# Replacements in a nanobody modelled against a bacterial ASCH domain-containing protein

Target, a bacterial ASCH domain-containing protein: MIALSIRQPWAWLILNAGKDIENRDWKTPYRGPCLIHASKSATKQDYQDAIDFINCRLDHPIIEVPPIDQFDRGGIVGMVDIVGCTDTSDSPWFVGDYGFVLRNPKPLPFTPYKGRLGFFNVPEIKP

Starting nanobody (VHH), numbered sequentially: DVQLVESGGGLVQPGGSLRLSCAASESIIRRKAMAWYRQGPGEQRELVAVIRKIDLTNYADSVKGRFTISRDNAKNMVYLLMSNLRPEDTAVYYCNRIFKRPWGQGTQVTVSS

Co-folded model of the target and the binder:
């Protein structure tokens, strides 16, 4: 199955907090199921960037993000459907050049796996 | 390769106002979400204001109602109008595309009597 590597806590926000846009500086024609791979690297700055961004949103539910040391990293953590790719959106999550529009987030049991840049194939996991 | 240069900082008394400016070397600002950050003494850098591609704005709770982010696409400028300044607003202020690196030099704002 096709996978995409995403840094924490952004992968967690997709699966647990209704984040429906994956921001990228490149676009894709791909539509269909996509595994969410949580990147192995995590920084305090990436974590704080996400917290600050959430706190700058108006009129949203309280999102309790787990502490930085409690995220699964370096493997598959879930899946989504990629249903679109847009360069404009009203979504409060959209800030990139392009946004992959995500639906149907589904947490999966953590499976350690080496990530790659861009889309990559995980043949061990079937649709 | 876009360079961003912050200016307009200075020393101001509590209750005062300043307008920070962020100059871009290219017209990329009009197509990007832009942000102001600040870093106080001994603190981590924090996001204070965002302006998105469609000019929707968001603010940290600590500055909401006092700060205004705006953009002039013709001049490739982003502004932060700061009003009713408090000592806790003392920081180096940075402008960038949201979540992007590297950081510029920033502009120092000092709020002190």
């Amino acid at each position: 199955m096709i996978a995409l590597s995403i840094r924490q806590p952004w992968a967690w926000l997709i699966l647990n907090a209704g984040k429906d846009i994956e921001n990228r500086d490149w676009k894709t024609p791909y539509r269909g199921p996509c595994l969410i791979h949580a990147s192995k690297s995590a920084t305090k700055q990436d974590y704080q960037d996400a917290i600050d961004f959430i706190n700058c949103r108006l009129d949203h539910p309280i999102i309790e993000v787990p502490p930085i040391d409690q995220f699964d990293r370096g493997g598959i953590v879930g899946m989504v459907d990629i249903v679109g790719c847009t360069d404009t959106s009203d979504s409060p999550w959209f800030v990139g050049d392009y946004g992959f529009v995500l639906r149907n987030p589904k947490p999966l049991p953590f499976t350690p796996y080496k990530g790659r840049l861009g889309f990559f194939n995980v043949p061990e996991i079937k649709p | 390769d876009v360079q961003l240069v912050e200016s307009g900082g200075g020393l101001v008394q509590p209750g005062g106002s300043l307008r920070l400016s962020c100059a871009a070397s290219e017209s990329i600002i009009r197509r990007k979400a832009m942000a102001w950050y600040r870093q106080g003494p001994g603190e981590q850098r924090e996001l204070v204001a965002v302006i998105r591609k469609i000019d929707l704005t968001n603010y940290a709770d600590s500055v909401k109602g006092r700060f205004t982010i705006s953009r002039d696409n013709a001049k490739n400028m982003v502004y932060l109008l700061m009003s009713n300044l408090r000592p806790e607003d003392t920081a180096v202020y940075y402008c960038n595309r949201i979540f992007k690196r590297p950081w510029g030099q920033g502009t120092q704002v000092t709020v002190s009597s």

All structures were computed rather than measured, as was every judgement of whether a replacement strengthened, weakened or preserved binding.

## Leucine 56 to serine and asparagine 58 to serine

These CDR2 replacements were predicted to be advantageous, and the mutant became the current lead. Position 56 made no steady contact before or after, and Ser58 packed on target Cys56 as asparagine had. Binder Arg52 moved its backbone-directed hydrogen bond from target Ser91 to Pro92, but the contacts did not clearly explain the gain.

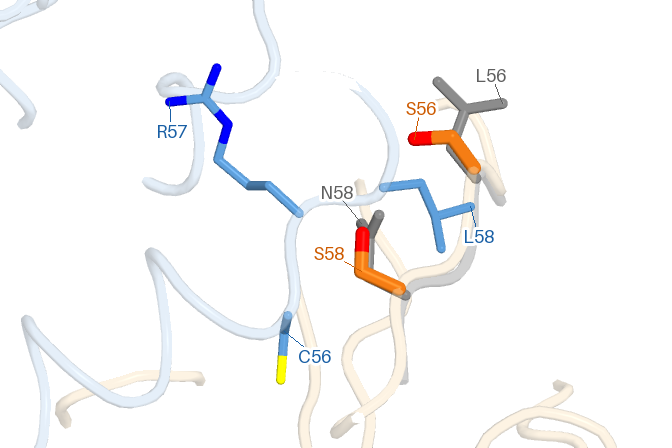
Leucine 56 and asparagine 58 to serine near target Cys56, Arg57 and Leu58, with old side chains gray, new ones orange and target residues blue. Throughout, dashed lines are the polar contacts of just the one model drawn; the text goes by what most predictions agree on, which may be fewer bonds.

## Alanine 33 to serine and isoleucine 54 to threonine

This pair was expected to hurt and was not kept. In CDR1, Ser33 still packed on target Val95 and added a hydrogen bond to its backbone. In CDR2, Ile54 had rested against target Asp90, whereas the smaller threonine only grazed Thr88 and Ser89. Binder Phe99 also lost target Val95, so reduced packing may have outweighed the new bond.

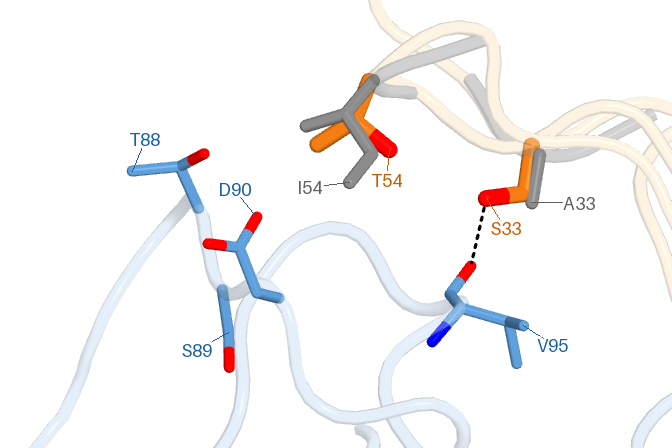
Isoleucine 54 to threonine and alanine 33 to serine, with target Thr88, Ser89, Asp90 and Val95.

## Alanine 33 to serine, arginine 52 to alanine, isoleucine 98 to valine and phenylalanine 99 to leucine

Together these were predicted to be advantageous, and all four entered the current lead. Ser33 remained against target Val95. In CDR3, Val98 kept target Phe53 and Val95, while Leu99 kept Trp10 and Phe53 but lost Asp49 and Val95. Ala52 gave up the bond to target Pro92, while target Arg57 gained packing from binder Val50 and a hydrogen bond from Ser58. Removing a long, positive side chain may have made room for Arg57, although no replacement was tested alone.

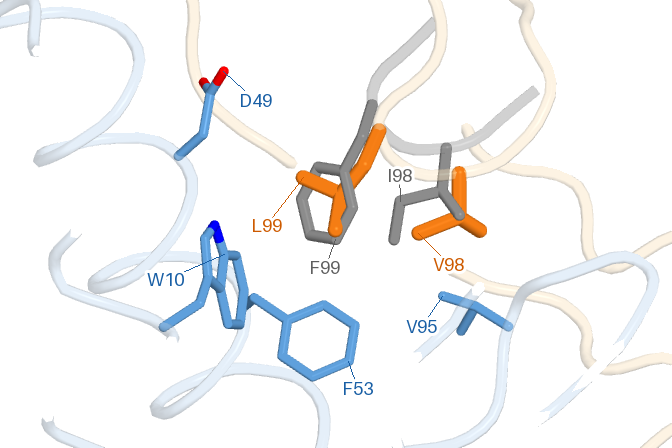
Phenylalanine 99 to leucine and isoleucine 98 to valine, with target Trp10, Asp49, Phe53 and Val95.

## Serine 58 to threonine and arginine 97 to serine

The prediction for this mutant was severely damaging. Thr58 still touched target Arg57 but lost the hydrogen bond to it and the packing on Cys56, perhaps because its extra methyl group reoriented the hydroxyl. In CDR3, the short, neutral Ser97 could not maintain arginine's salt bridge to target Asp97.

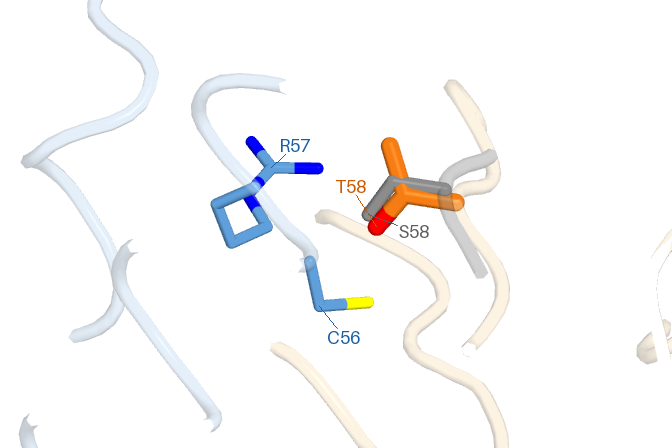
Serine 58 to threonine, with target Cys56 and Arg57.

## Lysine 53 to arginine, serine 56 to valine, serine 58 to glycine and arginine 101 to glycine

These four were expected to hurt greatly. Lys53 in CDR2 had hydrogen-bonded to the backbone of target Asp87 and Asp97 and lain against Phe94, whereas arginine only brushed Thr88 and Ser89. Val56 made no steady contact, Gly58 lost target Arg57, and Gly101 in CDR3 forfeited salt bridges to target Asp46 and Asp49. Several polar anchors thus disappeared at once.

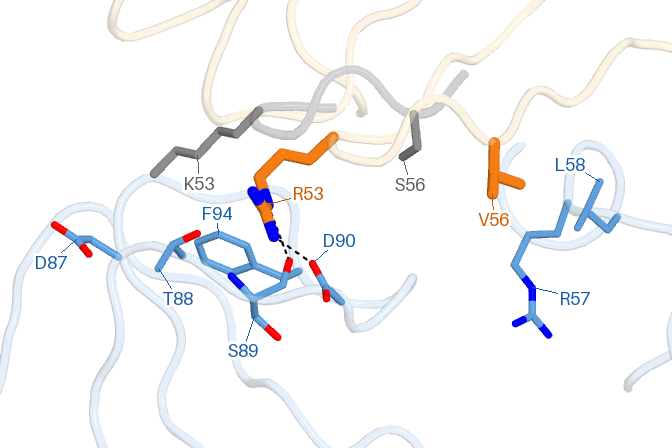
Lysine 53 to arginine and serine 56 to valine, with target residues including Arg57, Asp87 and Phe94.

## Valine 98 to phenylalanine and leucine 99 to glutamine

Modelling indicated that these CDR3 replacements would be damaging. Phe98 reached the same target residues as valine, Phe53 and Val95, while Gln99 retained Trp10 but lost Phe53. A polar amide was probably a poorer partner than leucine for this aromatic patch.

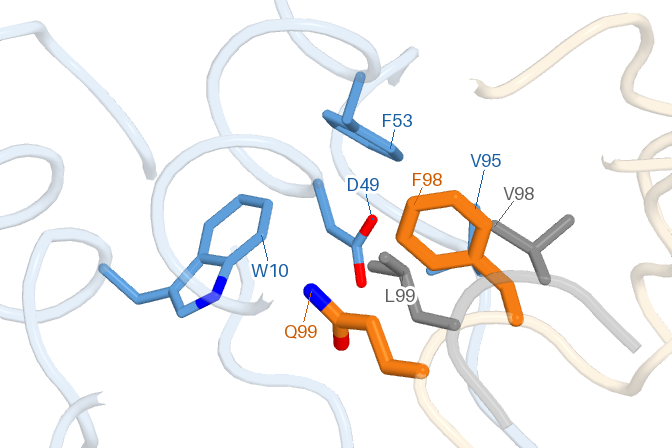
Leucine 99 to glutamine and valine 98 to phenylalanine, with target Trp10, Asp49, Phe53 and Val95.

## Valine 50 to alanine and lysine 53 to arginine

This CDR2 mutant was predicted to be highly damaging. Ala50 scarcely reached target Arg57, against which valine had packed. Arg53 stayed on target Phe94 but traded lysine's two backbone partners for one, Gly96. Charge alone seemed insufficient here, since the broad guanidinium group did not reproduce the bonds of lysine's compact amine.

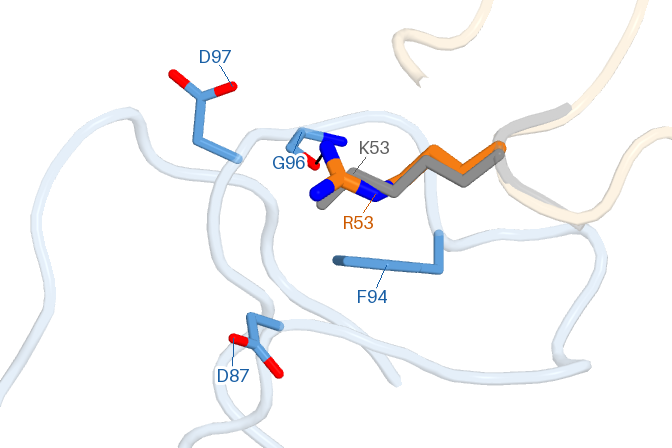
Lysine 53 to arginine, with target Asp87, Phe94, Gly96 and Asp97.

## Serine 33 to phenylalanine and leucine 99 to asparagine

The pair was expected to hurt substantially. Phe33 added target Phe94 to its Val95 contact, but the polar Asn99 lost Phe53 and only skimmed Trp10 and Val95. Binder Ile54, Ser58 and Arg97 also lost contacts, suggesting a disturbance beyond the replaced sites.

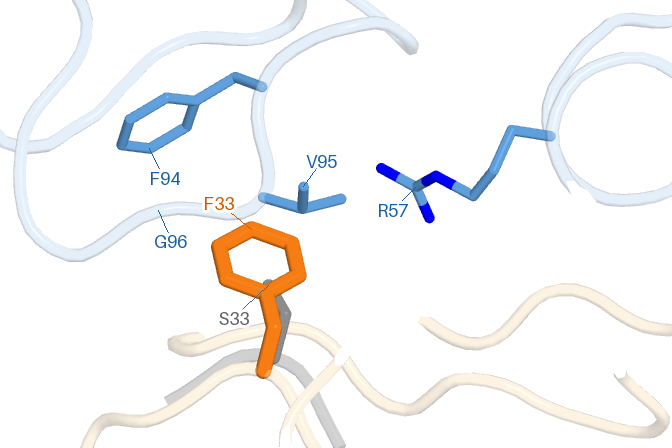
Serine 33 to phenylalanine, with target Arg57, Phe94, Val95 and Gly96.

## Serine 33 to asparagine, lysine 53 to phenylalanine, isoleucine 54 to serine and valine 98 to leucine

This combination was predicted to be severely damaging. It could not be placed reliably on the target, so its contacts were unknown. All four original residues had touched the target loop from Asp87 to Asp97, and phenylalanine could not have supplied the side-chain hydrogen bonds of Lys53.

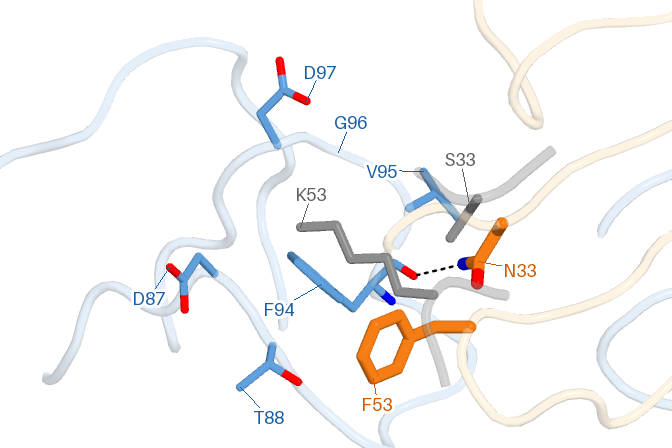
Lysine 53 to phenylalanine and serine 33 to asparagine, with target Asp87, Thr88 and Phe94 to Asp97.

## Tyrosine 59 to tryptophan and leucine 99 to valine

These replacements were expected to hurt considerably. Trp59 in CDR2, like tyrosine, hardly met the target. Val99 lay against target Asp49 instead of Trp10 and Phe53, and binder Ser58 stopped packing on target Arg57. Although hydrophobic, valine was probably too short to reach the aromatic pair.

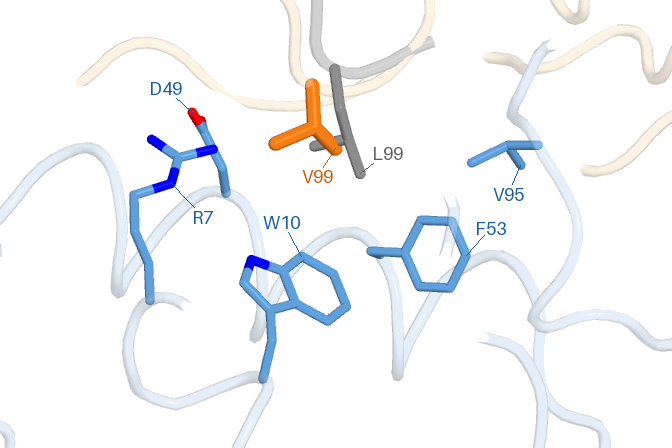
Leucine 99 to valine, with target Arg7, Trp10, Asp49, Phe53 and Val95.

## Alanine 52 to glutamine and tyrosine 59 to aspartate

This mutant was predicted to be damaging. Unlike alanine, Gln52 packed on target Arg57 and hydrogen-bonded to it and to the backbone of Ser91 and Phe94. Asp59 remained peripheral, and binder Ser58 lost its packing on Arg57 while gaining a bond to the target Cys56 backbone. The largely added contacts did not account for the result.

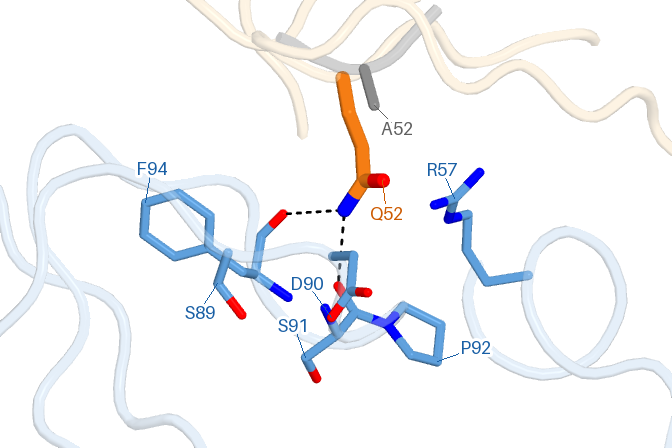
Alanine 52 to glutamine, with target Arg57, Ser89 to Pro92 and Phe94.

## Serine 33 to tyrosine, lysine 53 to isoleucine, tyrosine 59 to serine and valine 98 to leucine

The expectation was that these would hurt badly. Tyr33 and Leu98 kept their predecessors' packing partners, and Ser59 stayed marginal. Ile53, lacking lysine's reach and amine, made no steady contact. Binder Val50, Ile54 and Ser58 lost interactions too, which pointed to a general loosening of CDR2.

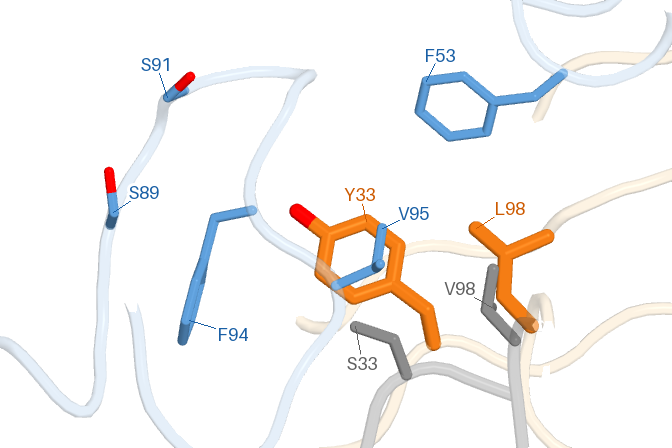
Serine 33 to tyrosine and valine 98 to leucine, with target Phe53, Ser89, Ser91, Phe94 and Val95.

## Isoleucine 29 to valine and lysine 32 to tyrosine

These CDR1 replacements were expected to help, and the mutant became the current lead. Position 29 had no steady contact in either form. Tyr32 exchanged lysine's salt bridge to target Asp97 for packing across Asp25, Gly96 and Asp97, a surface plausibly suited to a flat ring. Binder Arg97 also released Asp97, but Arg31 took up that pairing. Binder Ser33 gained a backbone-to-backbone hydrogen bond with target Val95 and Ser56 a bond to Arg57, while framework Arg45 and Leu47 lost backbone bonds.

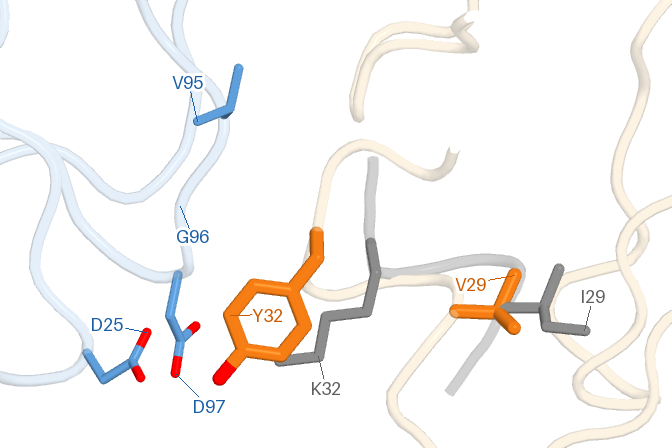
Lysine 32 to tyrosine and isoleucine 29 to valine, with target Asp25, Val95, Gly96 and Asp97.

## Isoleucine 54 to aspartate and serine 58 to glycine

Both together were predicted to be highly damaging. Asp54 lost isoleucine's packing on target Ser89 and Asp90, possibly through repulsion by the latter. Gly58 had no hydroxyl to offer target Arg57 and only grazed Cys56. Binder Ser33 also lost target Val95, and Lys53 its bond to Asp87.

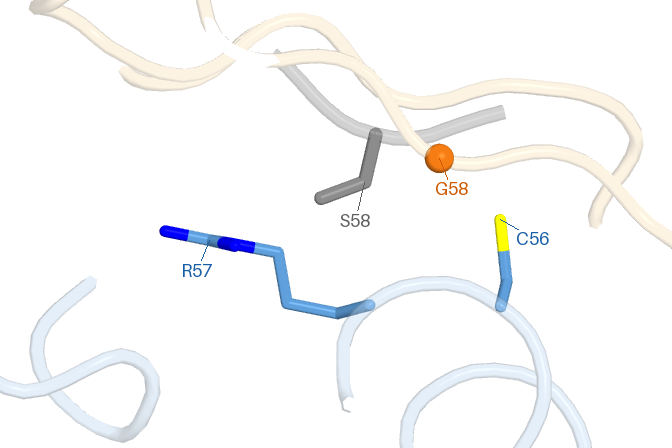
Serine 58 to glycine, with target Cys56 and Arg57.

## Tyrosine 32 to alanine, isoleucine 54 to proline, threonine 57 to arginine and leucine 99 to alanine

This set was expected to hurt greatly. None of the new residues made steady contact. Binder Thr57 had contributed little, but the other replacements removed packing on three target patches: Asp25, Gly96 and Asp97; Ser89 and Asp90; and Trp10, Asp49 and Phe53. The smaller side chains presumably left these uncovered.

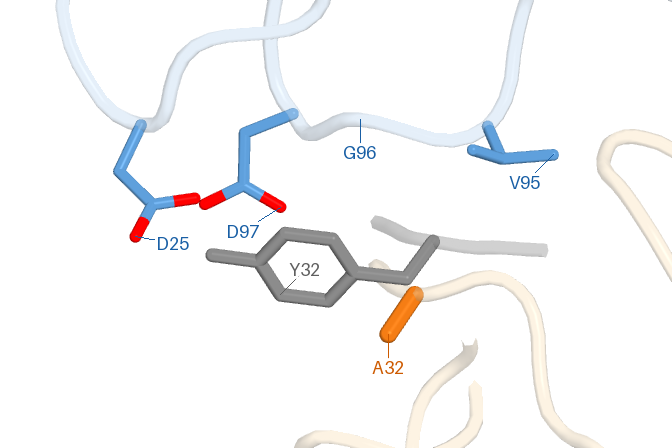
Tyrosine 32 to alanine, with target Asp25, Val95, Gly96 and Asp97.

## Serine 33 to aspartate and serine 58 to tryptophan

A strongly damaging effect was predicted for this pair. The nanobody shifted on the target, with Asp33 leaving Val95 for a salt bridge to Arg57, and Trp58 leaving Arg57 to lie on Asn55 and Cys56. Binder Arg31 lost its salt bridge and Tyr32 much of its packing. The added charge, bulk or both may have pulled CDR1 out of position.

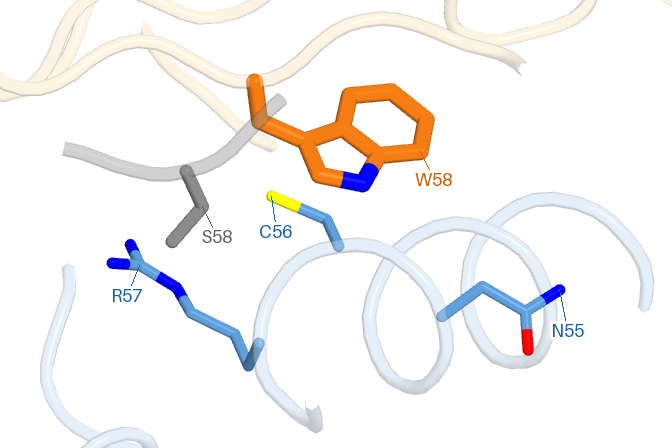
Serine 58 to tryptophan, with target Asn55, Cys56 and Arg57.

## Serine 33 to isoleucine, serine 58 to glycine, arginine 97 to tryptophan and arginine 101 to isoleucine

These were expected to hurt severely, and no trustworthy binding arrangement emerged. The serines had engaged target Val95, Cys56 and Arg57, while the arginines had paired with Asp25, Asp46 and Asp49. Removing two positive charges facing an acidic surface plausibly contributed.

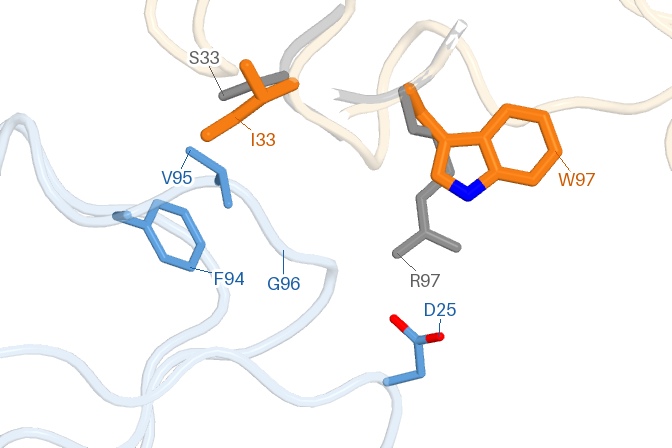
Serine 33 to isoleucine and arginine 97 to tryptophan, overlaid on the current lead's pose, with target Asp25, Phe94, Val95 and Gly96.

## The final design and the target's preferences

The best design carried Val29, Tyr32, Ser33, Ala52, Ser56, Ser58, Val98 and Leu99. It was predicted to bind far better than the starting nanobody, with a confidently modelled interface.

Final sequence: DVQLVESGGGLVQPGGSLRLSCAASESIVRRYSMAWYRQGPGEQRELVAVIAKIDSTSYADSVKGRFTISRDNAKNMVYLLMSNLRPEDTAVYYCNRVLKRPWGQGTQVTVSS

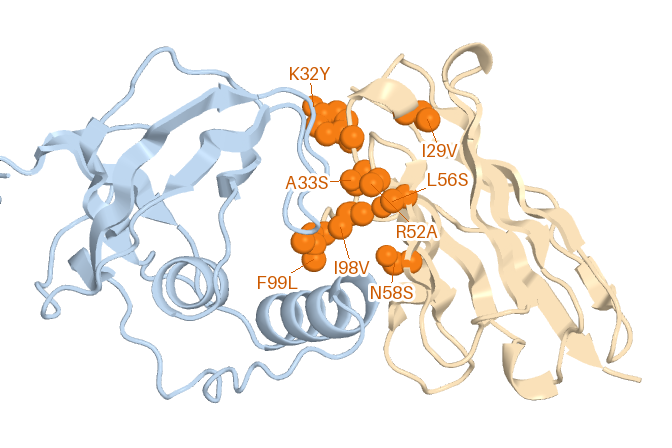
The final complex, with the target pale blue, the binder pale orange and side chains that differ from the start as orange spheres.

Because replacements always came in groups, individual preferences remained inferences. The predictions favored hydrophobic binder residues Val98 and Leu99 over target Trp10, Phe53 and Val95, with Tyr32 and Ile54 covering the neighbouring loops. They favored positive charges opposite target aspartates: Arg31 at Asp97, Lys64 at Asp59, Arg97 at Asp25, and Arg101 at Asp46 and Asp49. Binder Lys53 supplied backbone-directed hydrogen bonds that arginine did not reproduce, and small residues suited positions 33, 52, 56 and 58, beside target Val95 and Arg57.

The predictions disfavored mutants that replaced binder Lys53, Ile54 or Ser58, put a polar or shorter side chain at 99, added bulk or charge at 33, or removed the CDR3 arginines.